Researcher: The target is the type II secretion system protein GspB C-terminal domain-containing protein from Betaproteobacteria.

Target sequence: MAAEGRVHTVAELPDDIRRQLPAIAVGGSIYSAEAANRFLIINGQIFHEKDKLGPELVLEQIKLKAAVLRFKGYRYEITY

Starting minibinder: GDPIILEELPVPKGMTVNFDGHVYEVYMIMRISKHRKTYYARRVDTGIRVRFPLVVDDKNNAPMEIEELDNQ

Predicted structure:
Amino acid sequence: MAAEGRVHTVAELPDDIRRQLPAIAVGGSIYSAEAANRFLIINGQIFHEKDKLGPELVLEQIKLKAAVLRFKGYRYEITY
Amino acid sequence: GDPIILEELPVPKGMTVNFDGHVYEVYMIMRISKHRKTYYARRVDTGIRVRFPLVVDDKNNAPMEIEELDNQ
């Protein structure tokens, strides 16, 4: 099975994609080994893995100190 | 408001909180009421005990805040 694309840093995203990124403020994160127990607080709201954060923006994965998002077909990582 | 419940919940293995650049290990979770949980945790690098009250309203708003415990 092919990977769904590389996980980029924000800096590695194409200029036109990077300019369209919505503002994301991570207020805190909860991590555990079981995915159902993971969530982020983004802009004062709870989001779990696979939740839609906005148009064309999905929270794909919550890691211990980072999260992977998908925006317009690109996967990228933010750290916290 | 919400009726007070005060129920200790199981802590999932390895549960941690990242807040303001610091990592905390969760050691106790209390359900205060239907919409209110508090995560009790210890800062990994210093051992300082804190709690993170989490209140989830009808619109899923849940700002995360921190309170240090007992001046420790």

Modeller: All structures and binding outcomes here are computer predictions, not measurements.

Researcher: What does L to G at binder position 54 do? That strand leucine rests against target F39.

Modeller: The variant ranks far worse, and the starting design stays. No reliable bound arrangement emerges. Glycine probably removes a hydrophobic contact and loosens the strand too.

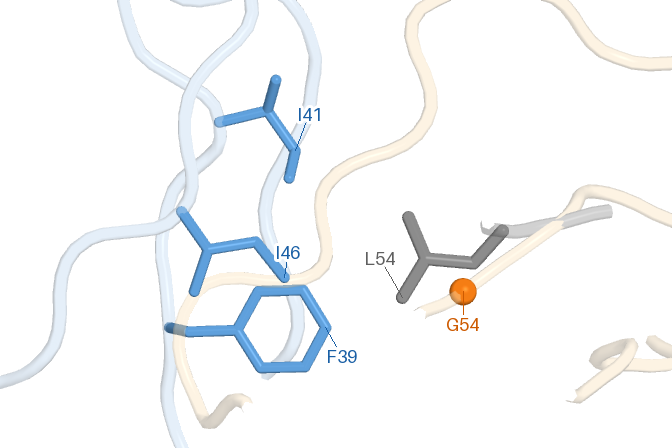
L to G at position 54, overlaid on the earlier pose near target F39, I41 and I46, with the old side chain gray, the new orange and target residues blue. Dashes in these pictures mark polar contacts in a single prediction; only those that persist from model to model count as bonds in the text.

Researcher: What about K to I at 13, F to L at 19 and K to R at 59? K13 grazes target S32 and A33, F19 grazes G27, and K59's backbone hydrogen-bonds to Q45.

Modeller: The predicted effect is strongly negative, so none is kept. R59 has no stable contact, and binder N60 and A62 lose their hydrogen bonds to target I46 and G44. Loosening that stretch may be the cost, though no single mutation can be blamed.

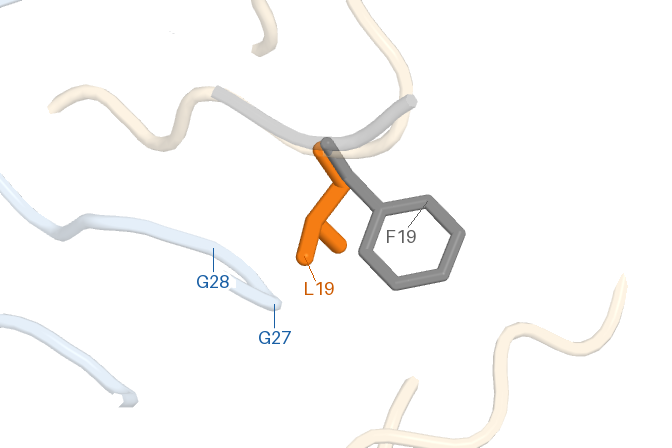
F to L at position 19, beside target G27 and G28.

Researcher: And L to N at position 6, a first-strand residue with no lasting target contact?

Modeller: It ranks better and becomes the working design. N6 also stays off the interface, while binder N60 gains packing against target I46 and binder M15 leaves S32. These distant shifts offer no clear explanation.

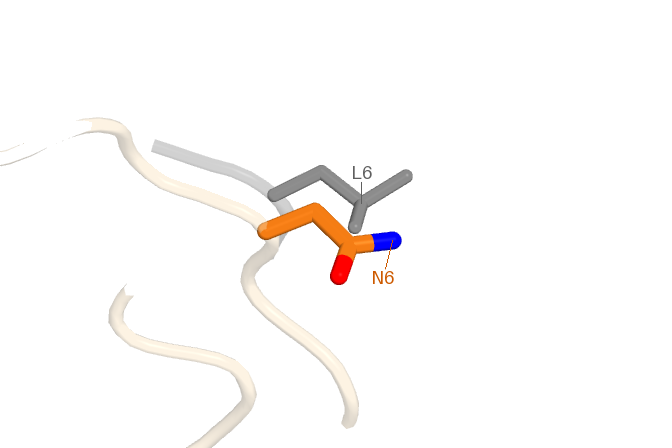
L to N at position 6, with no target residue nearby.

Researcher: Binder T16 pairs its backbone with target Y31 and touches L64. What does T to F do there?

Modeller: It is predicted to be harmless but no help, so threonine stays. Phenylalanine keeps both contacts, plausibly because backbone pairing can accommodate either side chain.

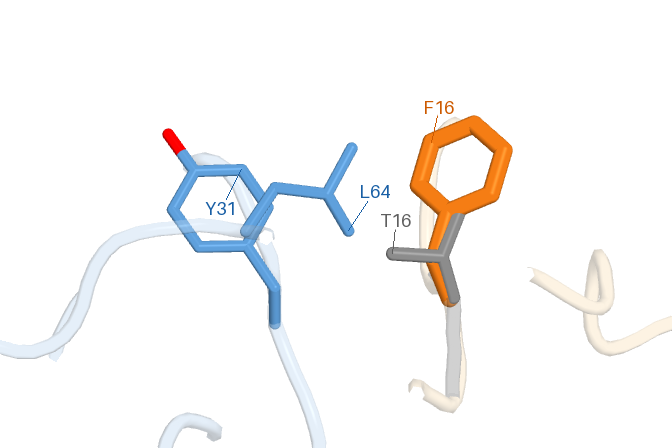
T to F at position 16, beside target Y31 and L64.

Researcher: Suppose T to D at 16 comes with P to V at 12 and Y to E at 39? Loop residue P12 skims target S32 and N37, while Y39 lies against target I30 and F39.

Modeller: That combination is predicted to be very harmful and is dropped. The binder has no dependable placement. A charge facing hydrophobic I30 and F39 is a plausible cause, but the other mutations could contribute.

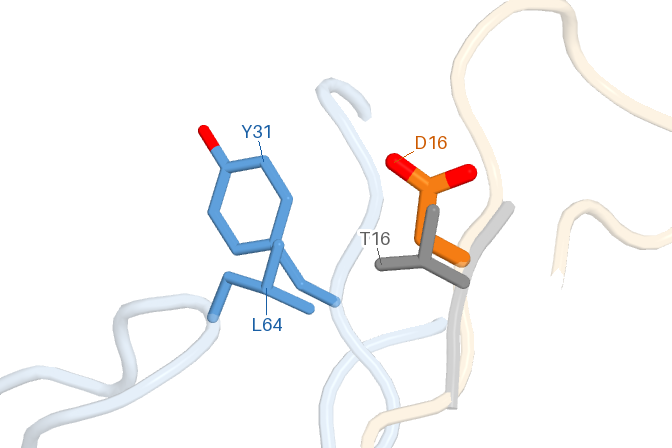
T to D at position 16, beside target Y31 and L64.

Researcher: How about I to A at position 29, in the third strand, with no steady hold on the target?

Modeller: The predicted effect is positive, and A29 joins N6 in the working design. Alanine makes no stable contact either, but binder M15 now meets target S32 and binder V23 meets K65. Any benefit is presumably indirect.

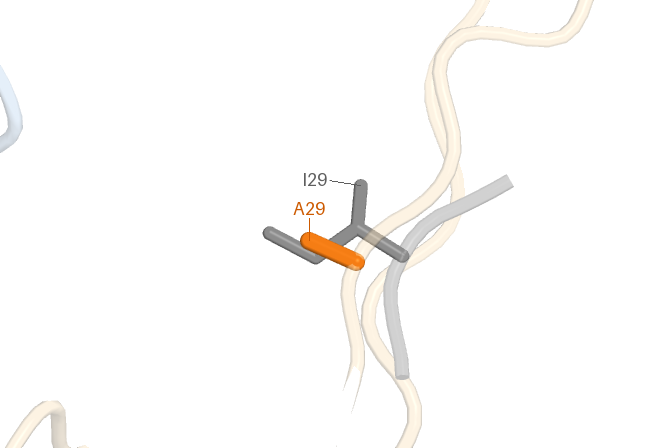
I to A at position 29, with no target residue nearby.

Researcher: On this background, what about T to F at 16, where threonine still contacts target Y31 and L64?

Modeller: It ranks about the same and is not adopted. Both contacts persist. Binder N18 gains a hydrogen bond to target Y80's backbone while binder V23 loses K65, changes that may cancel.

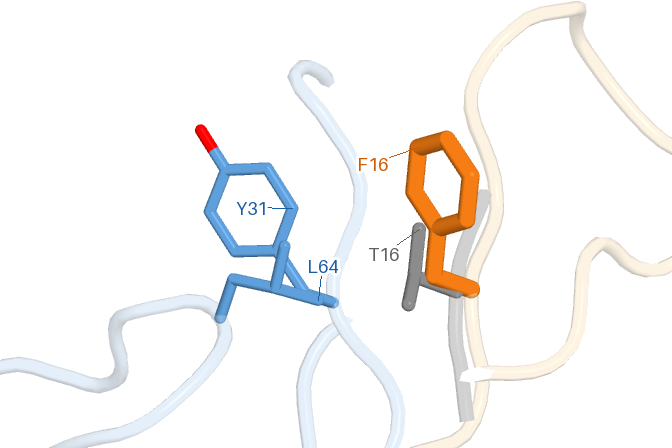
T to F at position 16, with target Y31 and L64.

Researcher: Next door, binder V17 sits against target I30. What happens with V to A?

Modeller: The variant is predicted to bind more weakly, so valine stays. Alanine only brushes target S29 and I30, and binder N60 loses its packing with I46. A methyl group may cover I30 too thinly here.

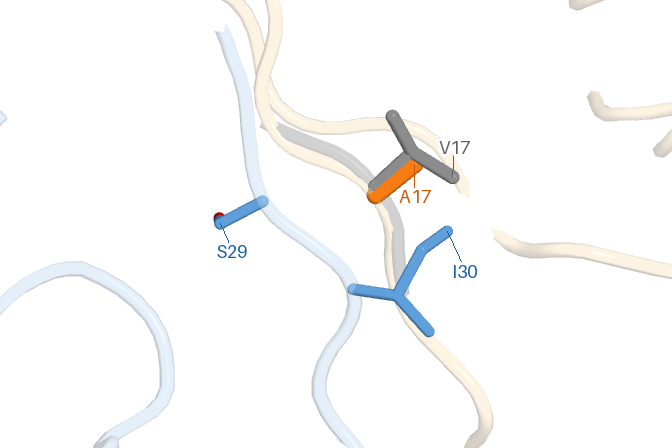
V to A at position 17, beside target S29 and I30.

Researcher: What if T to F at 16 accompanies V to I at 23 and P to E at 63? T16 contacts target Y31 and L64, V23 touches K65, and P63 skims I41 and G44.

Modeller: Together they rank better, and all enter the working design. F16 keeps the same contacts, I23 reaches target L64 as well as K65, and E63 only grazes I41. Binder A62 adds packing against target I41 and Q45, and N18 bonds to Y80, though binder M64 loses G28 and I41. Since F16 alone is neutral, the gain probably involves the other mutations, separately or in combination.

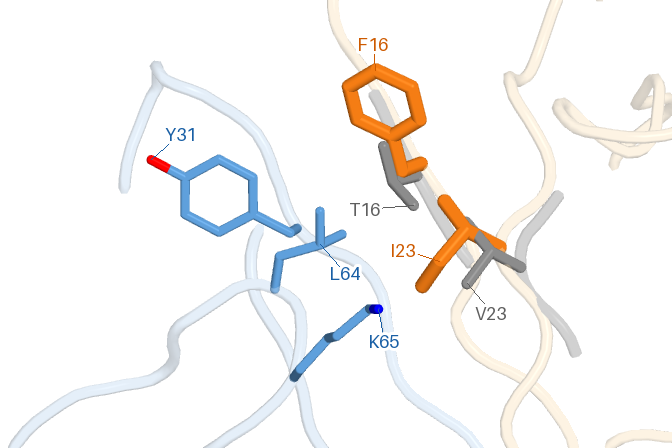
T to F at position 16 and V to I at 23, near target Y31, L64 and K65.

Researcher: Consider P to I at 12, I to V at 23 and A to V at 62. P12 now touches target E34, and I23 touches L64 and K65. A62 nestles among target I41, Q45 and I46, pairing backbones with G44.

Modeller: The predicted effect is negative, and the set is discarded. I12 only skims target S32 and N37, while both valines retain their positions' contacts. Binder Y39 and M64 both lose target F39, which may explain the decline without identifying the mutation responsible.

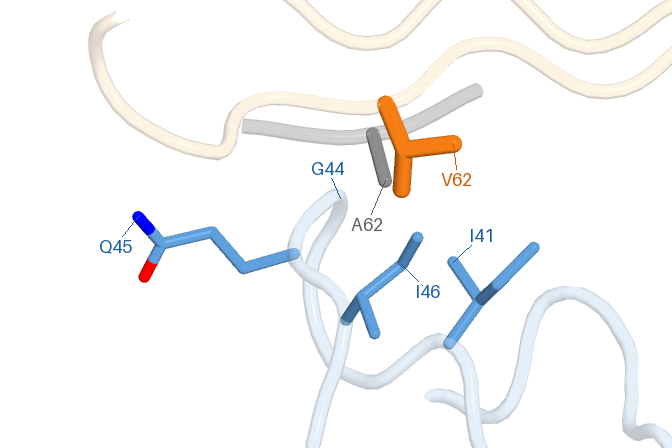
A to V at position 62, among target I41, G44, Q45 and I46.

Researcher: And A to Q alone at 62, in that same niche?

Modeller: It ranks worse, so alanine remains. Glutamine preserves the local contacts, but target I46 loses its packing with binder V56 and its backbone bond to N60. The longer side chain probably nudges the strand out of place.

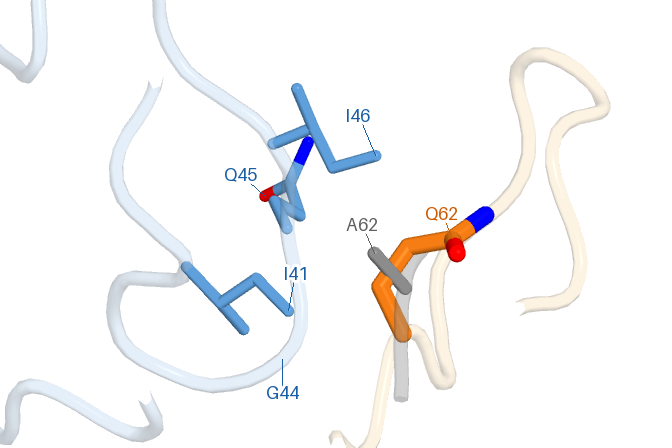
A to Q at position 62, among target I41, G44, Q45 and I46.

Researcher: What about A to M at 62, given alanine's hydrophobic neighbours, target I41 and I46?

Modeller: This variant is predicted to bind much more weakly and is set aside. Methionine keeps only the backbone bond to target G44, and binder V56 and N60 lose I46. Alongside glutamine, this suggests that size matters more here than hydrophobicity.

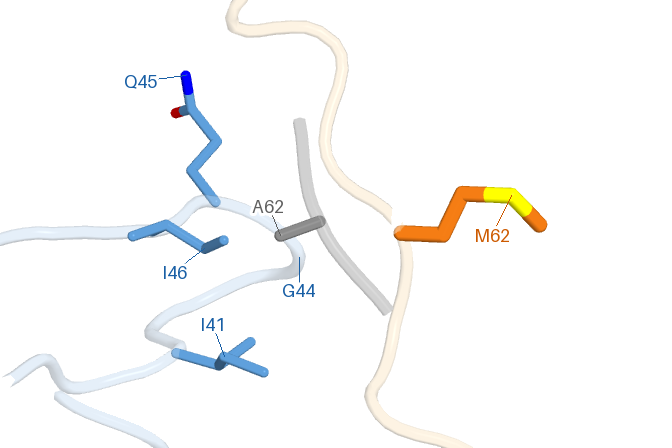
A to M at position 62, among target I41, G44, Q45 and I46.

Researcher: How does P to H at 53 fare? That strand proline has no persistent target contact.

Modeller: The predicted effect is neutral, and proline is retained. Histidine also stays off the target, which may explain the tolerance, although binder Y39 loses target F39.

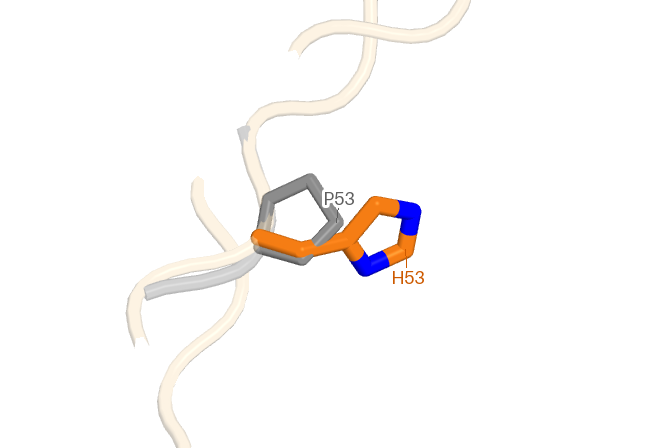
P to H at position 53, with no target residue nearby.

Researcher: Take M to Q at 15, L to E at 54 and E to H at 63. M15 lies against target I30 and N37, L54 against F39, and E63 grazes I41.

Modeller: The variant ranks far worse, and nothing carries forward. Q15 keeps only target I30, H63 still grazes I41, and both E54 and binder Y39 lose target F39. A carboxylate suits that aromatic surface poorly, so position 54 is a likely contributor, as the glycine variant also suggests, but it is not isolated here.

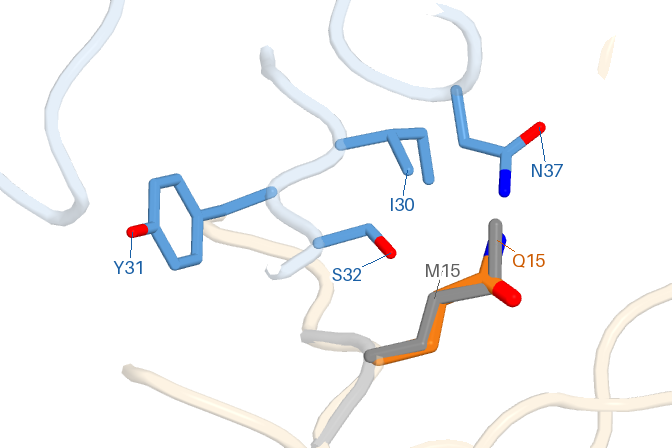
M to Q at position 15, near target I30, Y31, S32 and N37.

Researcher: What does V to F do at 17, where valine meets target I30?

Modeller: It is predicted to be harmful, so valine stays. Phenylalanine reaches target S29, I30 and F39, while binder M64 shifts from F39 to I41. The ring may crowd a patch that its neighbours already cover.

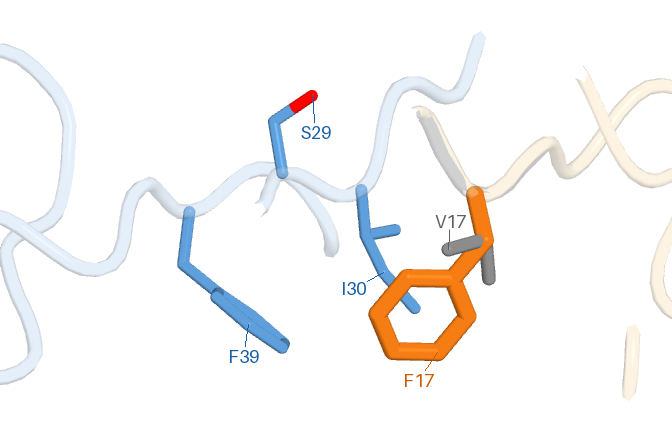
V to F at position 17, beside target S29, I30 and F39.

Researcher: And V to A at 17 in the current working design, starting from that same I30 contact?

Modeller: This time the ranking is essentially unchanged, and valine is kept. Alanine again only brushes target S29 and I30, but binder M64 picks up I30 and M15 gains S32. They may compensate, making the cost of alanine depend on its surroundings.

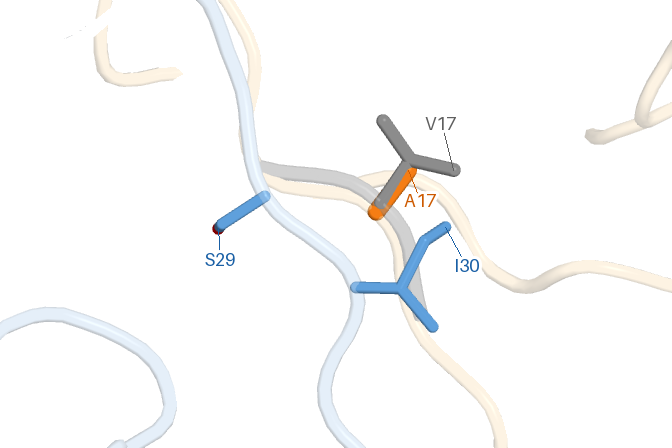
V to A at position 17, with target S29 and I30.

Researcher: Which design comes out best overall?

Modeller: The one carrying L to N at 6, T to F at 16, V to I at 23, I to A at 29 and P to E at 63. It ranks far better than the start, with a confidently predicted interface.

Final sequence: GDPIINEELPVPKGMFVNFDGHIYEVYMAMRISKHRKTYYARRVDTGIRVRFPLVVDDKNNAEMEIEELDNQ

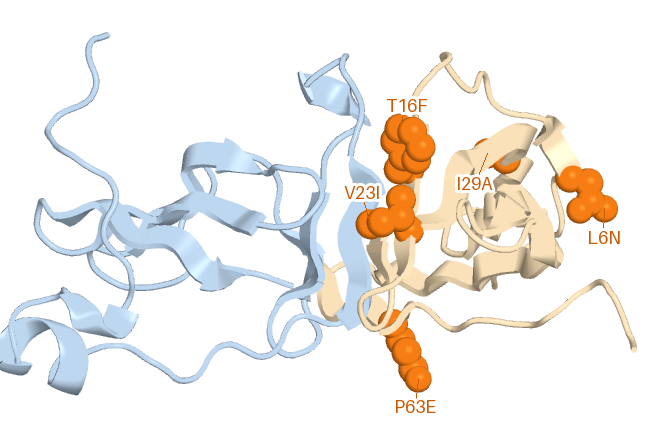
The final complex, with the target pale blue, the binder pale orange and side chains that differ from the start as orange spheres.

Researcher: What does this target want from a binder?

Modeller: The predictions favor backbone pairing along two stretches: binder F16 and N18 with target Y31 and S29, and binder N60 and A62 with target I46 and G44. Position 16 accepts threonine or phenylalanine, and N18 adds hydrogen bonds to the backbones of target L64 and Y80.

Around that pairing, they favor hydrophobic cover: binder L54 and Y39 over target F39, M15 and a modestly sized V17 over I30, and I23 beside L64 and K65. Position 62 does best as a small alanine.

They disfavor long side chains at 62, phenylalanine at 17 and glycine at 54. Glutamate at 39 or 54 also looks worth avoiding, though that evidence comes only from combined mutations.